Mutating a minibinder against a polymorphic toxin type 43 domain

The target is a polymorphic toxin type 43 domain-containing protein from Burkholderiaceae.

Target sequence: MKNYYPSGGGVEFVYDPTTSTFAVGAPKAGLFDGSPHQKLVQSIGAKDGNVVGGTFSRAPDGSIITTENSGHYGQNWTPQIEKQFQEWLSKRVGVTVNHQRWGSR

Starting binder sequence: QKHLYRRIARYIPKDVEVKVELDKDGLKSLTIEVSNKIAFNIAIKVSKILPPNYAIILRDIGDDTMRMTFKRLPPQ

The predicted pose of the binder on its target:
Amino acid sequence: MKNYYPSGGGVEFVYDPTTSTFAVGAPKAGLFDGSPHQKLVQSIGAKDGNVVGGTFSRAPDGSIITTENSGHYGQNWTPQIEKQFQEWLSKRVGVTVNHQRWGSR
Amino acid sequence: QKHLYRRIARYIPKDVEVKVELDKDGLKSLTIEVSNKIAFNIAIKVSKILPPNYAIILRDIGDDTMRMTFKRLPPQ
């Protein structure tokens, strides 16, 4: 299958800043109870209130784009968690991480 | 499924030790330890072919090393 950099969706992720644990996957609605992001949170054993969620993708220039597009966990982002996450991810991927805030946050 | 292991393995460097757990339904879990940059590249590529009942869990174990687990999720 041909793969393109996602322009509108990306790969769904959750991040637990208390344990620095990152999980990705695409569990489909209807296959599991709960949302895709909720199932990912269960997979790492995290508490709902500790976790942020969104999507990530690789841009054509090789940088990483992250979003807060998660219905259940997008509201948990704070400026402090954003700073922690961007530092954690950029250090590990070795490229610029461009984080896109959801809404007026 | 048995061939999911092979599909994931295509993205894993040949010199990386792979710990595999299988059952009658196929791949239950696959665990590797790779450098951080390699881990995220694998996660992006494998996420596009991963069945909906699997997740990729990345845990930083220090010294520029990421433990990746490709895990079958239990039903609700």

All structures and binding effects described here, however plausible, are computed rather than measured.

The first candidate has isoleucine in place of Phe40 and arginine in place of Pro52, and its complex with the target is predicted to be about as tight as that of the parent sequence, the best binder so far. In helix 2, Phe40 touches target Phe22, Trp88, Leu89 and Val93, whereas isoleucine reaches only Val93. The loop arginine adds a backbone hydrogen bond to target Lys28, which may compensate. Neither mutation is kept.

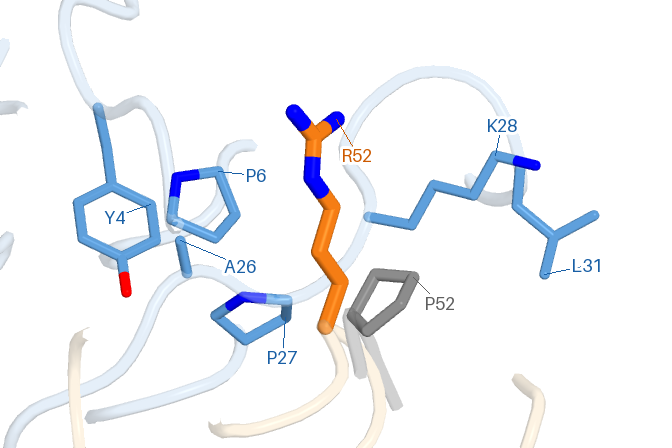
Arginine (orange) in place of Pro52 (gray), with target residues including Ala26, Pro27 and Lys28 in blue. Dashes in these pictures mark polar contacts in a single prediction; the text follows the consensus of the predictions, so the two can differ.

With isoleucine installed in place of Ser47, the binder is expected to prove superior to the parent sequence. The small, polar serine in helix 2 meets only target Val11, while isoleucine spans Val11 and Val24, probably covering these nonpolar side chains better. The mutation is carried forward.

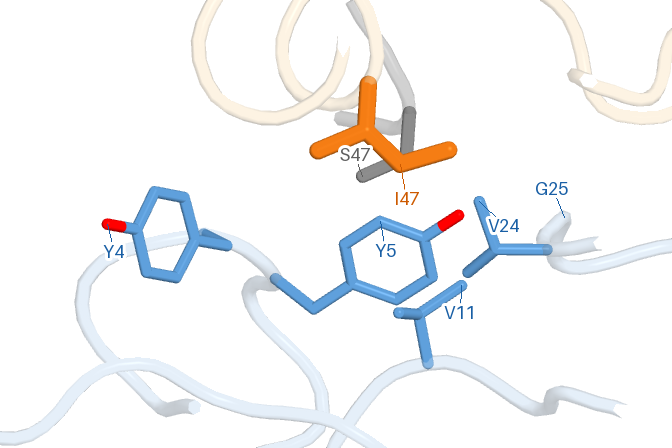
Isoleucine in place of Ser47, near target Val11 and Val24.

Carrying alanine in place of Val34 and lysine in place of Asn36, the binder improves on its parent in predicted binding. Position 34, in strand 2, has no lasting target contact in either form. Lys36, in helix 2, lies against target Arg92 as asparagine does, but brings two positive charges together. Elsewhere, binder Asp60 gains a hydrogen bond to target Trp88. Neither mutation can be credited alone, and both are kept.

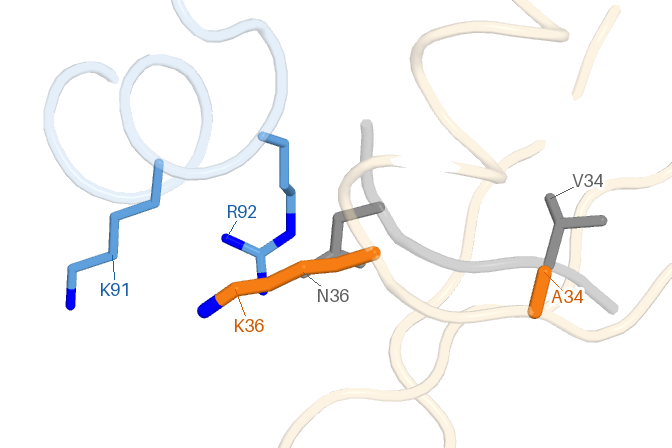
Lysine in place of Asn36 and alanine in place of Val34, with target Lys91 and Arg92.

Alanine in place of Ile47, with glutamate in place of Lys48, yields a binder predicted to grip the target far less firmly than the parent sequence. Alanine loses the contact with target Val24, while loop position 48 has no steady partner before or after. Lost packing is a likely cause, though the charge reversal may contribute. Both mutations are discarded.

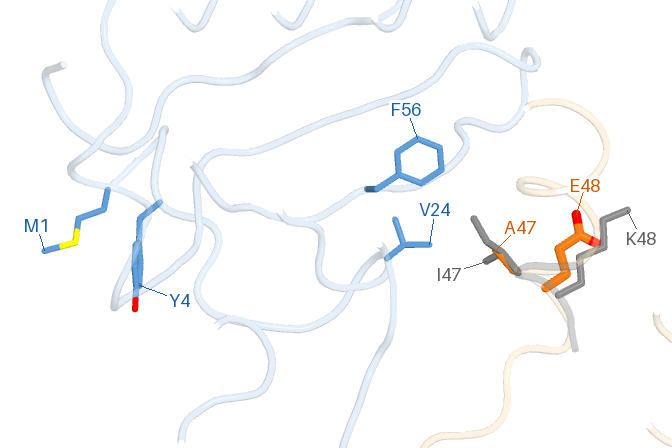
Alanine in place of Ile47 and glutamate in place of Lys48, with target Tyr4, Val24 and Phe56.

Glutamine in place of Leu58 produces much looser computed binding than the parent shows. This strand 3 position keeps its backbone hydrogen bond to target Phe22 but stops packing against that residue, and binder Phe40 loses target Phe22 and Trp88. A polar amide seems ill suited to this aromatic patch, and leucine stays.

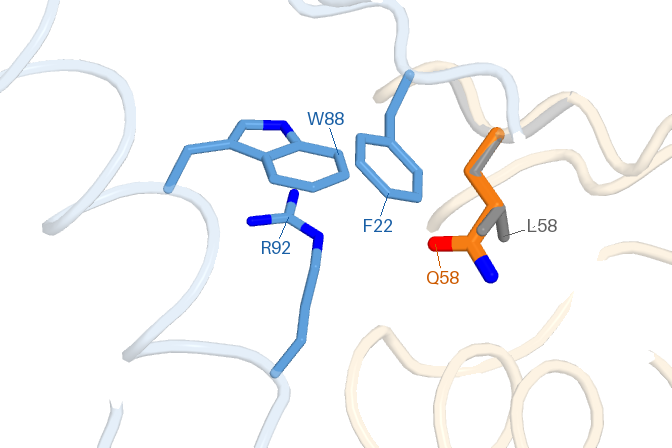
Glutamine in place of Leu58, with target Phe22, Trp88 and Arg92.

Modeled next is phenylalanine in place of Leu58, and it appears to impair binding greatly. Both the hydrogen bond and the packing with target Phe22 survive, but binder Ile47 loses target Val24, and binder Asp60 loses its backbone bond to target Ser20. The larger ring may unseat its neighbors, suggesting that shape matters as well as hydrophobicity. Leucine is retained.

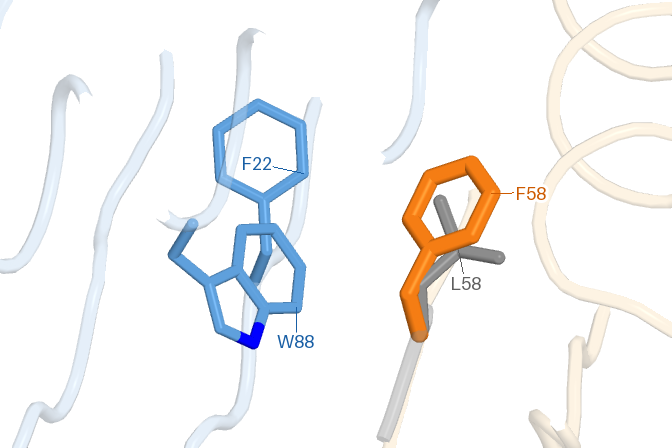
Phenylalanine in place of Leu58, beside target Phe22 and Trp88.

The complex between the target and the candidate with methionine in place of Lys48 is predicted to hold about as tightly as the parent complex. Neither side chain engages the target steadily, so the added hydrophobicity presumably has little to bury itself against. The parent sequence stands.

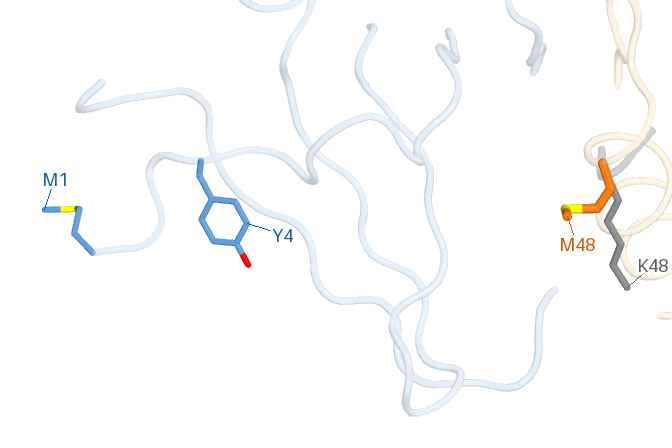
Methionine in place of Lys48, with target Met1 and Tyr4.

With glutamate installed in place of Asp60, the candidate is expected to prove a far inferior binder. Either strand 3 residue pairs with the backbone of target Ser20, hydrogen bonds to Trp88 and forms a salt bridge with Arg92, so the contacts do not explain the loss. The extra methylene might strain this arrangement. Aspartate stays.

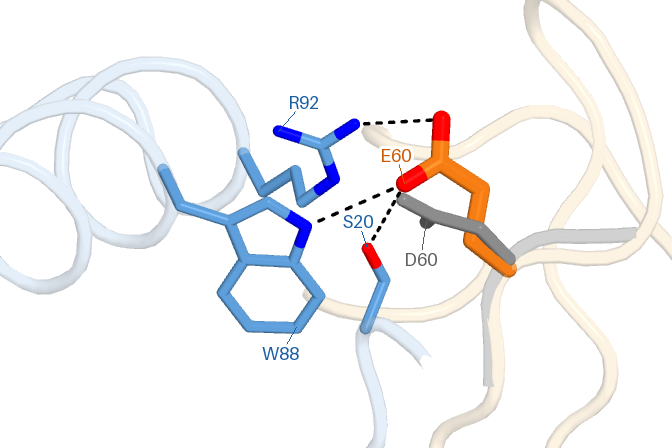
Glutamate in place of Asp60, with target Ser20, Trp88 and Arg92.

Carrying proline in place of Lys48, the binder is improved in modeled binding relative to the parent sequence. Proline, like lysine, makes no persistent target contact, but binder Lys37, Ile44 and Ile47 pick up target Arg92, Phe56 and Val11, respectively. By restricting the loop backbone, proline may help seat the preceding helix. It joins the parent sequence.

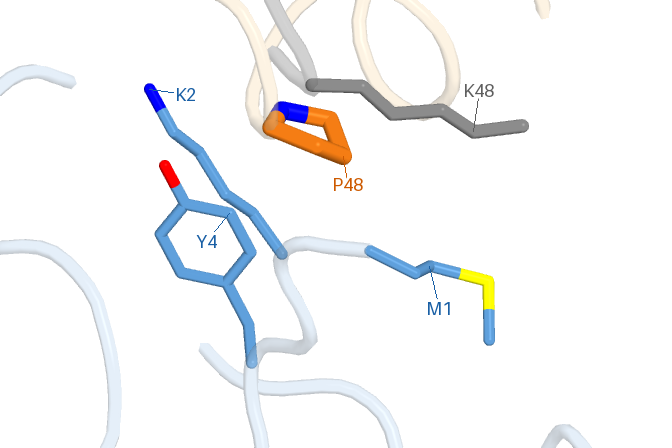
Proline in place of Lys48, with target Met1, Lys2 and Tyr4.

Alanine in place of Ile47, now on its own, yields a binder computed to grip far less firmly than its parent. Isoleucine nestles among target Val11, Val24 and Phe56, and a methyl group holds none of them. This isolates the importance of position 47, where isoleucine remains.

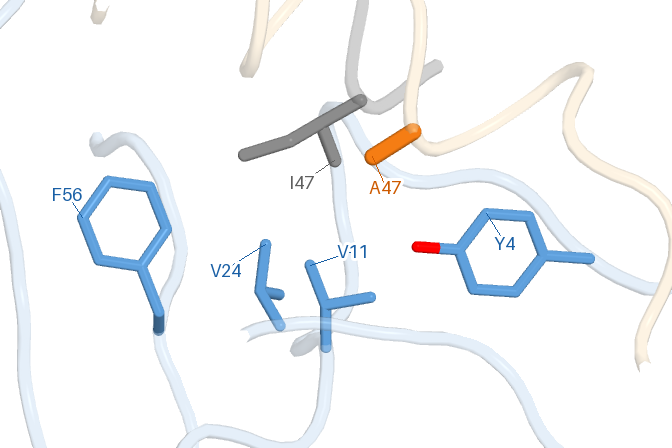
Alanine in place of Ile47, with target Val11, Val24 and Phe56.

Valine in place of Ile47 and threonine in place of Ile56 together produce much looser predicted binding than the parent's. Valine, just one carbon smaller, loses target Val11 and Phe56 and only grazes Val24. Threonine, in strand 3, preserves both the backbone bond and the packing with target Val24. The contacts point toward position 47, although threonine's polarity could also matter. The pair is dropped.

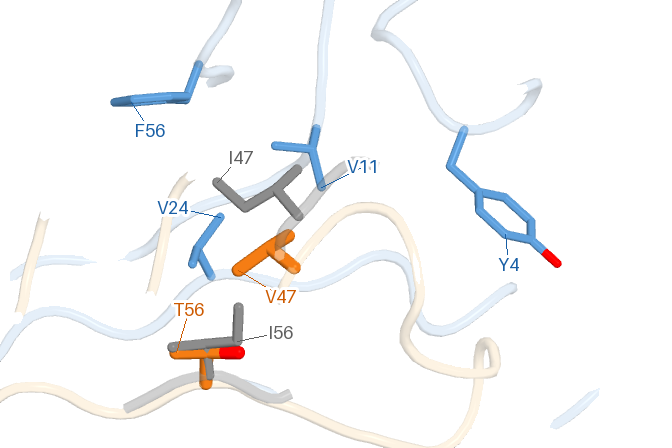
Valine in place of Ile47 and threonine in place of Ile56, with target Val11, Val24 and Phe56.

The model in this case has glutamine in place of both Lys37 and Ile56, and the combination appears to impair binding. In helix 2, packing against target Arg92 dwindles to a light touch on Lys91 and Arg92. Gln56 keeps the backbone bond to target Val24 but no longer packs there. Either loss could be responsible, and neither mutation is adopted.

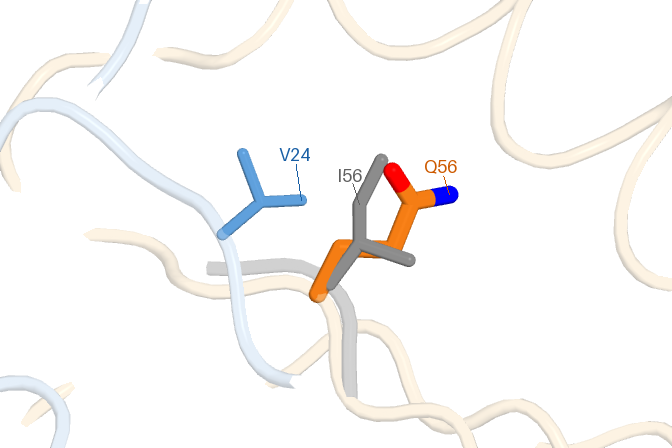
Glutamine in place of Ile56, beside target Val24.

The complex formed with alanine in place of Ile47 and isoleucine in place of Leu50 is predicted to be far less tight than the parent complex. Loop position 50 merely brushes target Val24 and Gly25 with either side chain. Alanine again gives up target Val11, Val24 and Phe56, which probably accounts for the result, given its effect alone. The parent is unchanged.

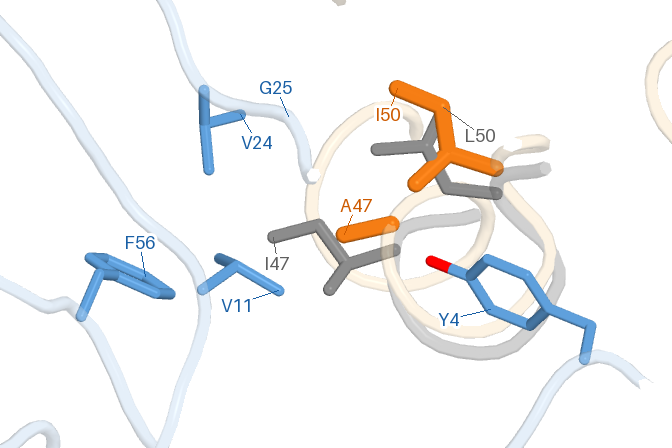
Alanine in place of Ile47 and isoleucine in place of Leu50, with target Val11, Val24, Gly25 and Phe56.

With tryptophan installed in place of Lys36, the binder is expected to prove inferior to the parent sequence. The ring removes the positive charge beside target Arg92 and rests on both Lys91 and Arg92, which looks favorable locally. However, binder Lys37 loses target Arg92 and binder Ile44 loses target Val93, so the bulk may disturb how helix 2 sits. Lysine is kept.

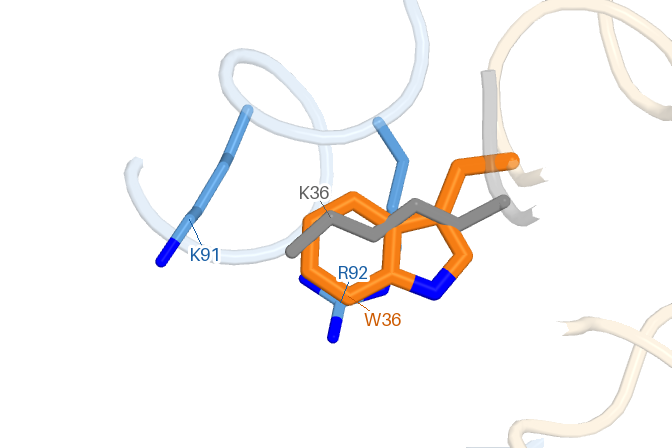
Tryptophan in place of Lys36, with target Lys91 and Arg92.

Carrying methionine in place of Ile47 and glutamine in place of Pro48, the binder is essentially unchanged in predicted binding. Methionine retains target Val24 and Phe56 but not Val11, while glutamine adds a contact with target Tyr5. A long nonpolar side chain thus seems acceptable at position 47, at least in this pairing. Neither mutation goes forward.

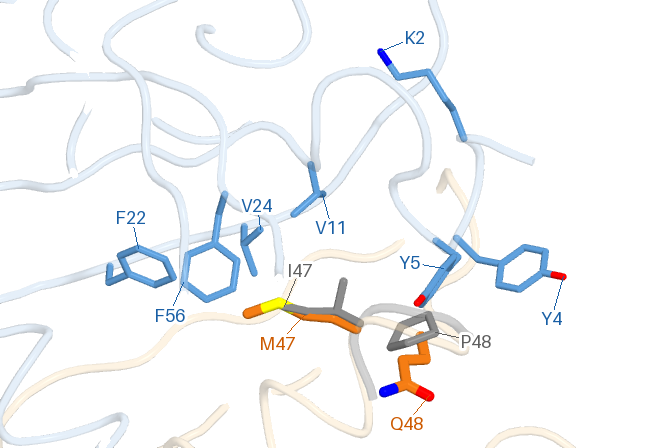
Methionine in place of Ile47 and glutamine in place of Pro48, with target Tyr5, Val11, Val24 and Phe56.

Serine in place of Tyr54 yields a binder modeled to grip about as firmly as its parent. The strand 3 tyrosine only skims target Gly25, so its ring seems dispensable for binding. Serine makes a backbone hydrogen bond to target Ala26, perhaps offset by binder Pro52 losing its bond to target Lys28. Tyrosine stays.

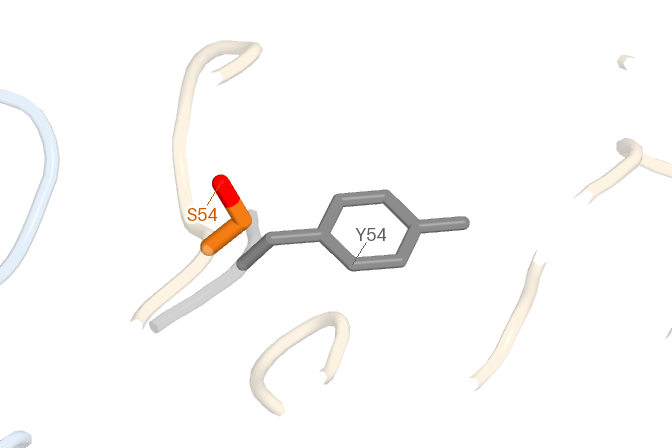
Serine in place of Tyr54, with no target residue near enough to show.

Tryptophan in place of Ile56 produces far looser computed binding than the parent sequence. It keeps the backbone bond and packing with target Val24 and also reaches Met1 and Phe22, but the binder shifts on the target, and its Phe40 loses target Phe22 and Trp88. The indole is probably too large for the site, and it is rejected.

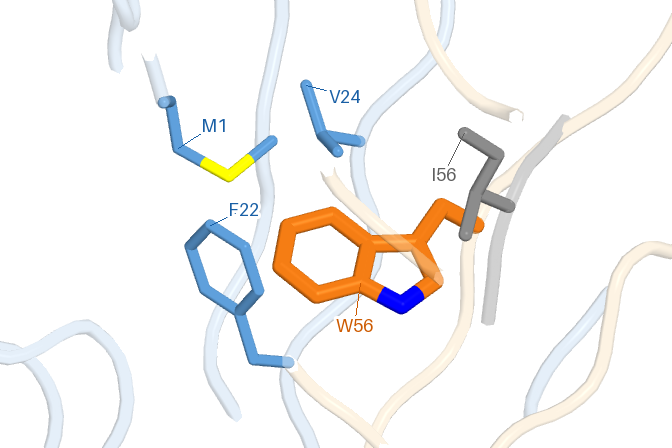
Tryptophan in place of Ile56, with target Met1, Phe22 and Val24.

What is modeled here is tyrosine in place of Phe40, and it appears to impair binding severely. Phenylalanine contacts target Phe22, Phe56, Trp88, Leu89, Arg92 and Val93, whereas tyrosine keeps only Arg92 and Val93. Burying a hydroxyl without a partner is costly, which may keep the ring out of this hydrophobic pocket. Phenylalanine is retained.

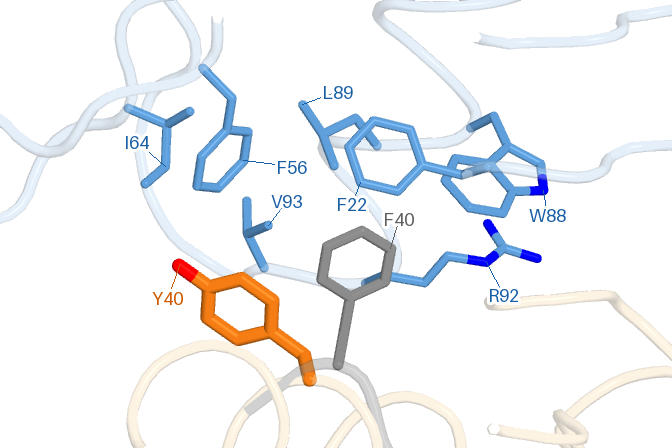
Tyrosine in place of Phe40, with target Phe22, Phe56, Trp88, Leu89, Arg92 and Val93.

The best design overall has alanine in place of Val34, lysine in place of Asn36, isoleucine in place of Ser47 and proline in place of Lys48. It is predicted to bind far better than the starting binder, and its interface is modeled with confidence.

Final sequence: QKHLYRRIARYIPKDVEVKVELDKDGLKSLTIEASKKIAFNIAIKVIPILPPNYAIILRDIGDDTMRMTFKRLPPQ

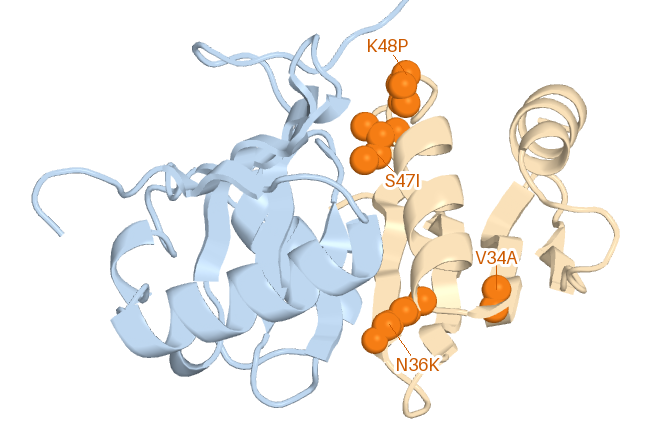
The final complex, with the target pale blue, the binder pale orange and the mutated side chains as orange spheres.

The predictions favor a binder that presents fitted hydrophobic side chains from helix 2. Phe40 suits the pocket around target Phe22, Trp88 and Leu89, and Ile47 covers target Val11, Val24 and Phe56, with methionine a possible alternative. Proline at position 48 seems to help indirectly, and Ala34 and Lys36 are supported as a pair.

They also favor a strand 3 in which Ile56, Leu58 and Asp60 pair with the backbone of target Val24, Phe22 and Ser20. Positions 56 and 58 do best with medium aliphatic side chains, and position 60 with the shorter acid facing target Trp88 and Arg92. The changes to avoid are a smaller side chain at 47, a hydroxyl on the ring at 40, a longer acid at 60, bulky aromatics at 36, 56 or 58, and polar side chains at 58 and probably 56.